Reshaping a nanobody against an archaeal L7Ae family protein

The target is an archaeal member of the ribosomal L7Ae/L30e/S12e/Gadd45 family, possibly a single domain of it: MEILIEIKKLIGSEKLIIGADRVLKYLKAGKIEKVILASNCNKDVFGEIEHFANFSEVKIEKLDIPNDELGTVCKKPFSVAVVGILK

The starting binder is a nanobody (VHH): QVQLVETGGGLVQPGGSLRLSCTASGFDFSKQFMTWYRQAPGKQRELVAVISGSGRYKNYTDSVRGRFTISRDNTKNMVYLQMNSLKPEDTAVYYCNVLISDSWGQGTQVTVSS

Co-folded model of the target and the binder:
């Protein structure tokens, strides 16, 4: 529940990264503090996130929220499977 | 304009129950995550419960888990909080809100006392 409040506080800021491709880019650059995943995140995407996160002290939180509802939380008109929070 | 009206608060003995209601208007209610917050005197407002637009996702702060139930009726634009096994520490003003909103209504007072 705290993670939903954290996302709300960061809406519109540069610290909230939306989308798998962007999150992977920042994750590979070592700039991600936390990754948040929708419950129905694609398994290939999840595996790729996990792979790079395991080599750093990045926190991963998988929500019991599907990607359409996570998109609503992020104030996006599209589904969001992956959200990142920058350091 | 988001409008939220909380009702159903009152004075109740420990172990008692109350059902709070929230009437919502001015937004696409069925798509929004709805919340209940509470604020005790001298404390910060805290998130108590959250429910997704569909109602399929629900979550609670640890201190109320198993005692409180959040629900919604999208045909009536209503959010509810069923509060069972109330304790003195549940005493607070309770507010409903849209998860992503910073606008607050008047709230409804809940007092749990002998």
């Amino acid at each position: 529940m705290e993670i939903l409040i954290e996302i709300k506080k960061l809406i519109g800021s540069e610290k909230l990264i939306i989308g798998a491709d962007r999150v992977l880019k920042y994750l590979k650059a070592g700039k991600i503090e936390k990754v948040i995943l929708a419950s129905n995140c694609n398994k290939d995407v999840f595996g790729e996130i996990e792979h790079f996160a395991n080599f750093s002290e990045v926190k991963i939180e998988k929500l019991d929220i599907p990607n359409d509802e996570l998109g609503t939380v992020c104030k996006k008109p599209f589904s969001v499977a992956v959200v990142g929070i920058l350091k | 304009q988001v409008q939220l009206v909380e009702t159903g608060g009152g004075l109740v003995q420990p172990g008692g129950s109350l059902r709070l209601s929230c009437t919502a208007s001015g937004f696409d209610f069925s798509k929004q995550f709805m919340t209940w917050y509470r604020q005790a005197p001298g404390k910060q407002r805290e998130l108590v419960a959250v429910i997704s637009g569909s109602g399929r996702y629900k979550n609670y702060t640890d201190s109320v888990r198993g005692r409180f139930t959040i629900s919604r009726d999208n045909t009536k634009n209503m959010v509810y909080l069923q509060m069972n096994s109330l304790k003195p520490e549940d005493t607070a003003v309770y507010y409903c809100n849209v998860l992503i909103s910073d606008s607050w209504g008047q709230g409804t007072q809940v007092t749990v006392s002998s």

Numbering runs sequentially along each chain, with no antibody scheme. The target site offers hydrophobic side chains from helices (Leu4, Ile5, Val73) and loops (Met1, Ile11, Ile65), alongside polar Lys8, Asp64, Glu69, Thr72 and Lys75. The nanobody meets it with all three CDR loops and framework Leu47, which rests against target Met1 and Ile5. All structures and outcomes here are computed predictions, judged at the interface, and none is measured. Each round mutates the working design, the best one so far.

Round 1. What does G53K in CDR2 do to the starting design?

Prediction: It ranks far worse. Binder Gly53 only grazes target Glu69, and with lysine the nanobody cannot be placed reliably. Although lysine could complement that acid, the loop may need glycine's small size or backbone freedom.

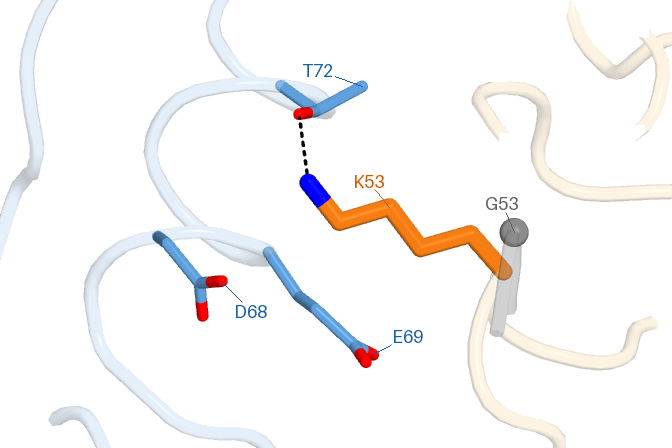
G53K is shown with target Asp68, Glu69 and Thr72; close-ups colour the old side chain gray, the new one orange and target residues blue. Throughout, dashed lines are the polar contacts of just the one model drawn; the description keeps to bonds found in a majority of the models.

Round 2. How does I100V in CDR3 fare?

Prediction: It is tolerated, ranking about the same, and is not adopted. Binder Ile100 lies against target Lys75, while valine keeps that contact and also meets Ile11. Either branched hydrophobic side chain seems to fit.

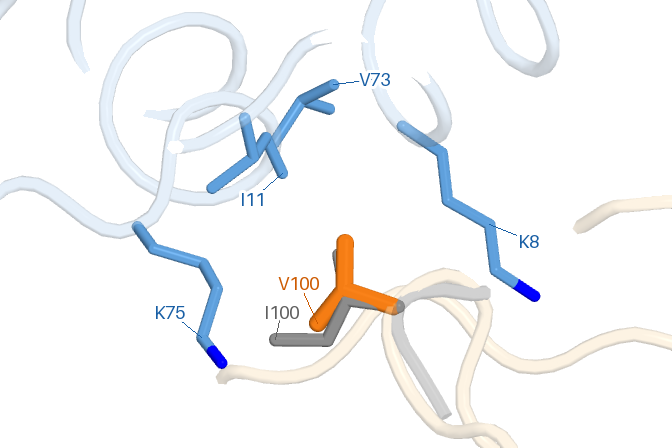
I100V is shown with target Lys8, Ile11, Val73 and Lys75.

Round 3. What follows from K31Y and F33W in CDR1, with I100R?

Prediction: The set is severely damaging. Beforehand, binder Lys31 skims target Thr72, Phe33 nestles against Ile65, Glu69 and Val73, and Ile100 meets Lys75. The variant's placement is uncertain. Tryptophan may be too bulky, or arginine repelled by Lys75, but neither effect is isolated.

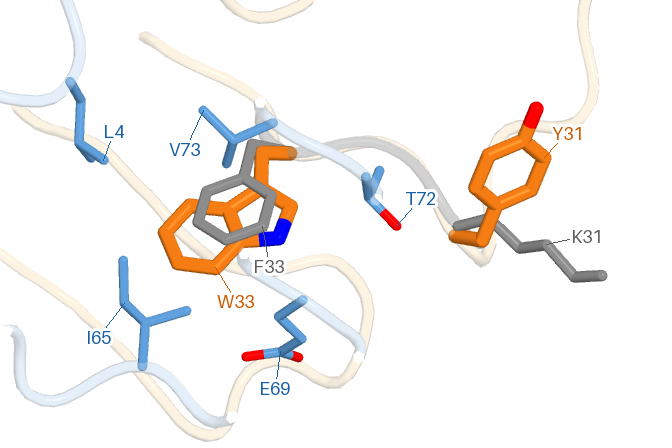
F33W and K31Y, overlaid on the earlier pose, appear with target Ile65, Glu69, Thr72 and Val73.

Round 4. What about Y57D in CDR2 with S101R in CDR3?

Prediction: The pair ranks far worse, and its contacts are unresolved. Binder Tyr57 normally covers target Leu4, Asp64 and Ile65, while the Ser101 backbone hydrogen-bonds to target Lys8. Both mutations could bring like charges together, and aspartate also gives up the ring's broad surface.

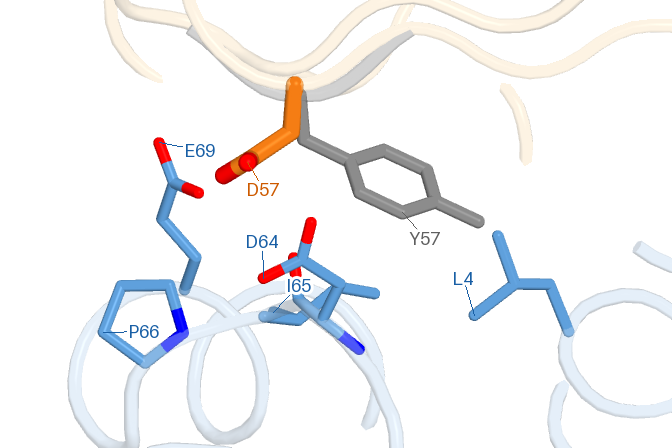
Y57D, overlaid on the earlier pose, appears with target Leu4, Asp64 and Ile65.

Round 5. How do K31S, S54T and L99N, one in each CDR, fare together?

Prediction: They are strongly damaging, leaving no dependable model of the complex. Binder Lys31 is peripheral, but Ser54 hydrogen-bonds to target Glu69 and Leu99 sits against target Leu4 and Val73. Polar asparagine plausibly suits that greasy patch poorly, though the other mutations may contribute.

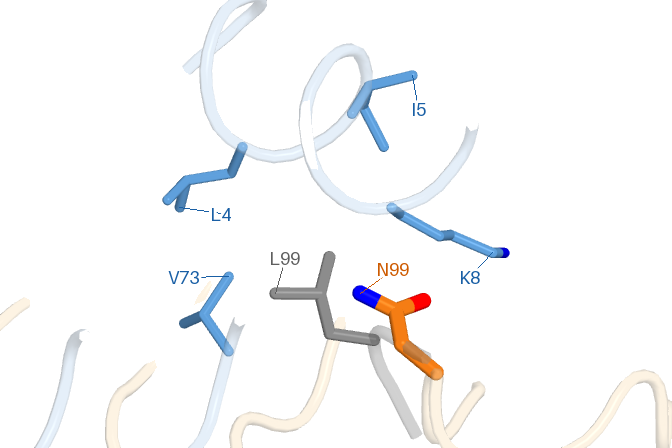
L99N, overlaid on the earlier pose, appears with target Leu4, Ile5, Lys8 and Val73.

Round 6. What happens with N59Q in CDR2 and L99I?

Prediction: The design ranks far worse. Binder Asn59 contacts target Met1 and Leu99 contacts Leu4 and Val73, but where their replacements sit is unclear. Both mutations preserve chemical character, which suggests that length or branching matters at one position or both.

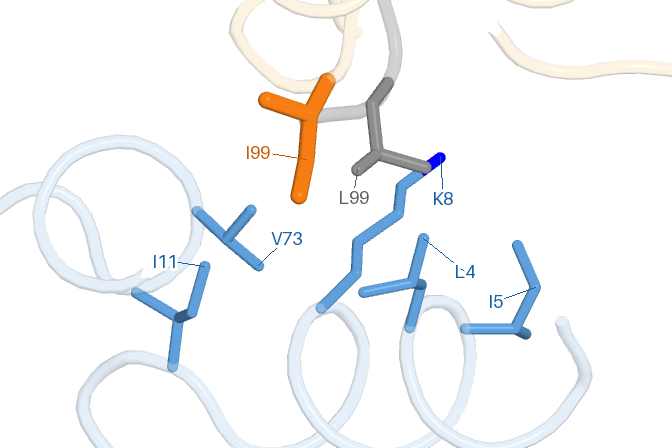
L99I, overlaid on the earlier pose, appears with target Leu4, Ile5, Lys8 and Val73.

Round 7. Where does the combination F33I, V50I and G53Y rank?

Prediction: Far worse, with an uncertain binding arrangement. Binder Val50, in CDR2, originally touches target Met1 and Leu4, while Phe33 and Gly53 lie by Glu69. Losing the ring at 33 or crowding position 53 could be responsible, and V50I cannot be judged separately.

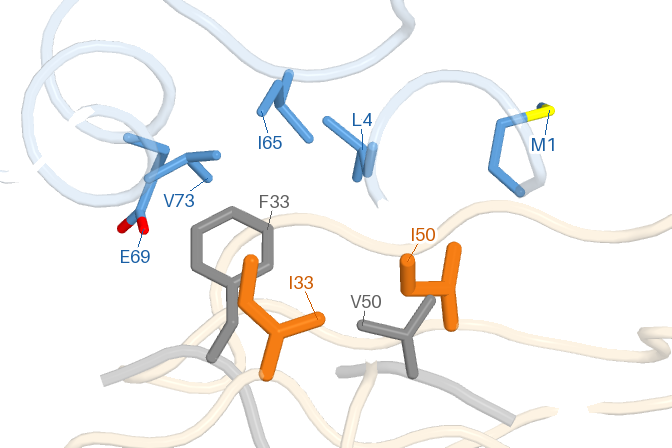
F33I and V50I are shown with target Met1, Leu4, Ile65, Glu69 and Val73.

Round 8. What do L99M and S101A do in CDR3?

Prediction: They rank worse. Both original residues hydrogen-bond to target Lys8 through their backbones. The replacements could in principle do likewise, but their placement is unreliable. Flexible methionine may fit target Leu4 and Val73 less snugly, or alanine may alter the loop.

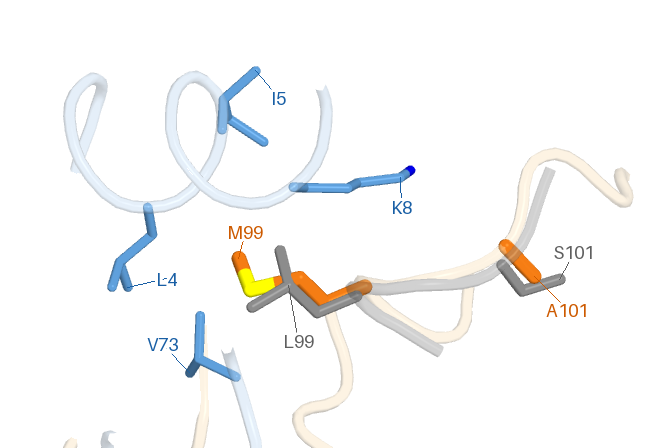
L99M and S101A are shown with target Leu4, Ile5, Lys8 and Val73.

Round 9. What is the effect of N59W alone?

Prediction: It is severely damaging. Binder Asn59 fits against target Met1, whereas the tryptophan variant has no well-defined position on the target. An aromatic ring can pair well with methionine, so limited room is a plausible explanation.

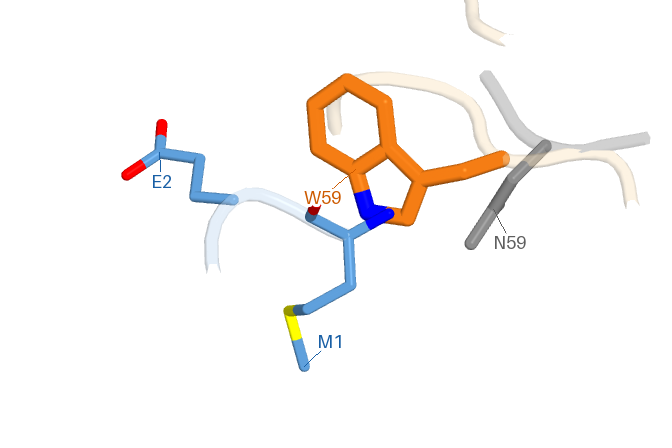
N59W is shown with target Met1 and Glu2.

Round 10. How does Y57R compare with the working design?

Prediction: It ranks far worse, so the starting sequence still stands. Arginine might pair with target Asp64, but no trustworthy arrangement emerges. The tyrosine ring probably covers hydrophobic Leu4 and Ile65 on the target in a way a charged chain cannot.

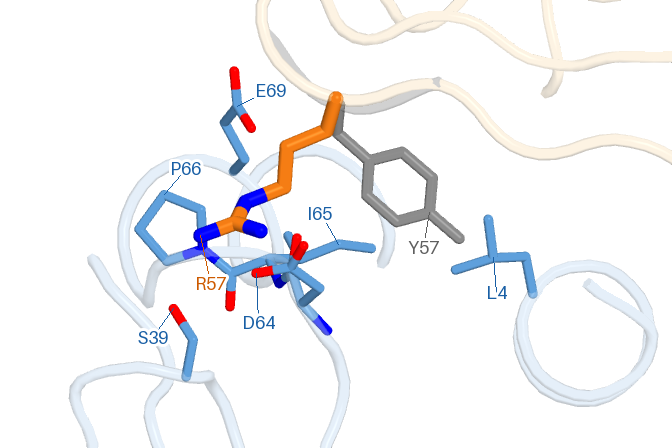
Y57R, overlaid on the earlier pose, appears with target Leu4, Asp64 and Ile65.

Round 11. What comes of V50L with L99F?

Prediction: The pair ranks better and enters the working design. Binder Leu50 keeps target Leu4 but loses Met1. Phe99 retains Leu4 and its backbone hydrogen bond to Lys8, trading Val73 for contact with Ile5 and Lys8. Binder Ser101 loses its own bond to Lys8. The larger ring may cover the target helix more fully, although the gain belongs to both mutations together.

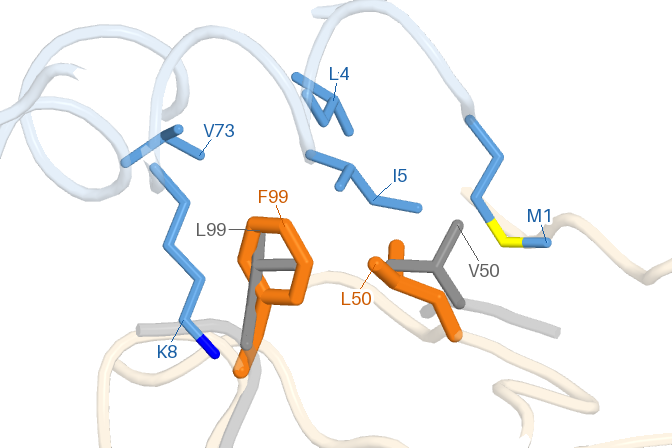
L99F and V50L are shown with target Met1, Leu4, Ile5, Lys8 and Val73.

Round 12. What does I100V do in this new setting?

Prediction: It is tolerated, with essentially no change in rank, and Ile100 stays. Both side chains lean on target Val73 and Lys75, so isoleucine's extra carbon appears dispensable.

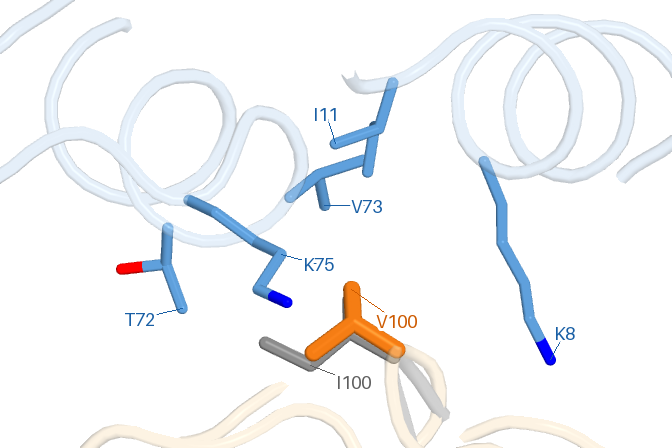
I100V is shown with target Ile11, Val73 and Lys75.

Round 13. How do F33T, G53V and F99Y fare?

Prediction: Together they are strongly damaging, and the new contacts cannot be read with confidence. Threonine removes the binder ring lying on target Leu4, Ile65, Glu69 and Val73. Valine adds bulk near Glu69, and tyrosine could bring a hydroxyl toward Leu4 and Ile5. Any of these might be costly.

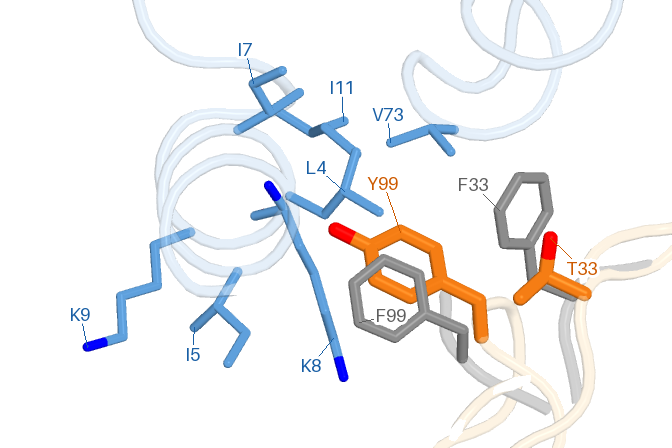
F99Y and F33T, overlaid on the earlier pose, appear with target Leu4, Ile5, Lys8 and Val73.

Round 14. What happens when CDR3 takes I100V, S101D and D102L?

Prediction: The set is advantageous and is carried forward. Binder Val100 keeps target Val73 and Lys75, and position 101 shifts from brushing Lys8 to brushing Lys75. Leu102 gives up aspartate's salt bridge to Lys8 and hardly reaches it. Meanwhile, binder framework Tyr37 gains a hydrogen bond to Lys8, and Leu50 meets target Met1, perhaps compensating. Since I100V alone is neutral, the gain probably involves the other mutations.

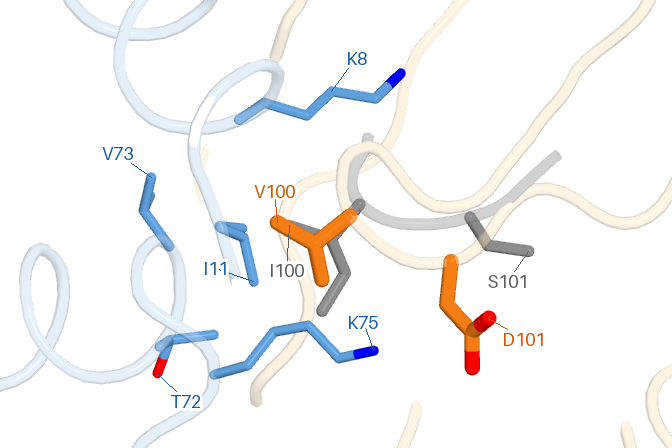
I100V and S101D are shown with target Lys8, Val73 and Lys75.

Round 15. What results from Q32Y in CDR1 with V100Y?

Prediction: The variant ranks far worse. Binder Tyr32 settles against target Thr72, which glutamine only skimmed, and Asp101 gains a salt bridge to target Lys8. Tyr100 keeps target Lys75 but loses Val73. That loss may matter, but the contacts do not explain so large a drop.

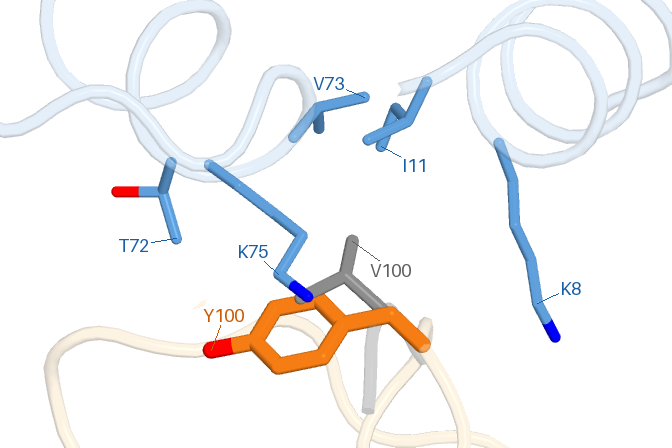
V100Y is shown with target Lys8, Thr72, Val73 and Lys75.

Round 16. What is the effect of Y57K?

Prediction: It is severely damaging and is discarded. Binder Tyr57 spans target Leu4, Asp64 and Ile65, while lysine leaves the complex poorly defined. As with arginine, a positive charge near Asp64 seems no substitute for the ring.

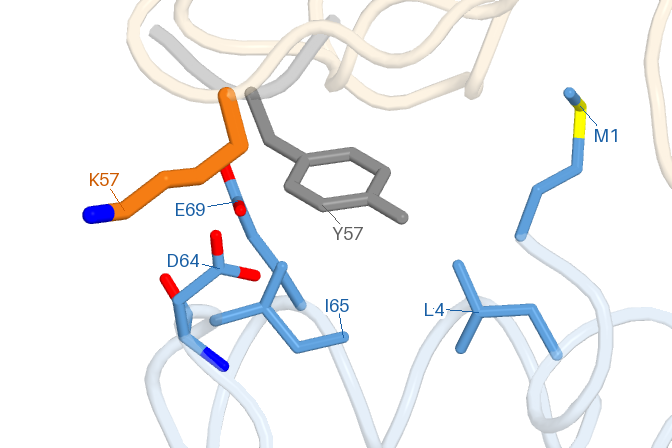
Y57K is shown with target Met1, Leu4, Asp64 and Ile65.

Round 17. How does R56N in CDR2 fare?

Prediction: It ranks better and is kept. Neither arginine nor asparagine makes a lasting target contact here, but neighbouring binder Tyr57 gains a hydrogen bond to the backbone of target Met1. The benefit may be indirect, through a small adjustment of the loop.

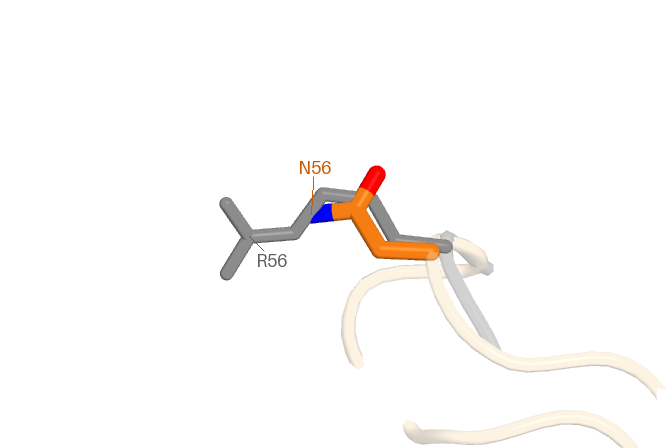
R56N is shown, with no target residue close enough to draw.

The best design carries V50L, R56N, L99F, I100V, S101D and D102L. It ranks far better than the start, and its interface is predicted with confidence.

Its sequence is: QVQLVETGGGLVQPGGSLRLSCTASGFDFSKQFMTWYRQAPGKQRELVALISGSGNYKNYTDSVRGRFTISRDNTKNMVYLQMNSLKPEDTAVYYCNVFVDLSWGQGTQVTVSS

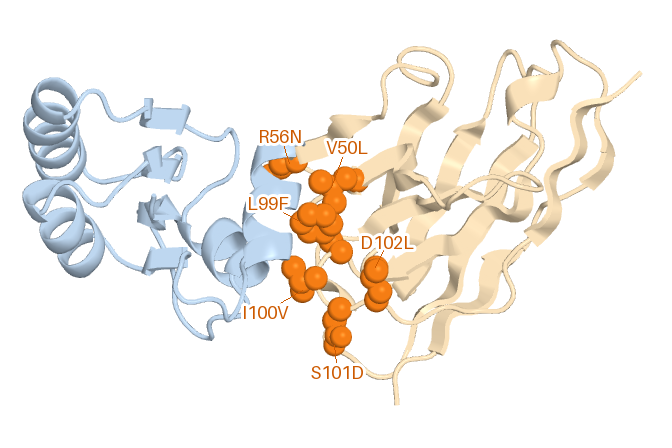
The whole final complex shows the target in pale blue, the binder in pale orange and the mutated side chains as orange spheres.

For this target, the predictions favor aromatic rings over the hydrophobic surface: binder Phe33 against target Ile65, Glu69 and Val73, Tyr57 against Leu4, Asp64 and Ile65, and Phe99 against Leu4, Ile5 and Lys8. Smaller side chains complete the fit, with binder Leu47, Leu50 and Asn59 around target Met1, and valine or isoleucine at 100 against Val73 and Lys75.

The favored polar links are hydrogen bonds, from binder Ser52 and Ser54 to target Glu69, from Tyr37 and the Phe99 backbone to Lys8, and from Tyr57 to the Met1 backbone. A salt bridge to Lys8 appears optional. Single mutations argue against lysine at binder position 53, a positive charge at 57 and tryptophan at 59. Less directly, combined mutations favor keeping Gly53 and Phe33, and avoiding aspartate at 57, polar groups at 99 and large side chains at 100.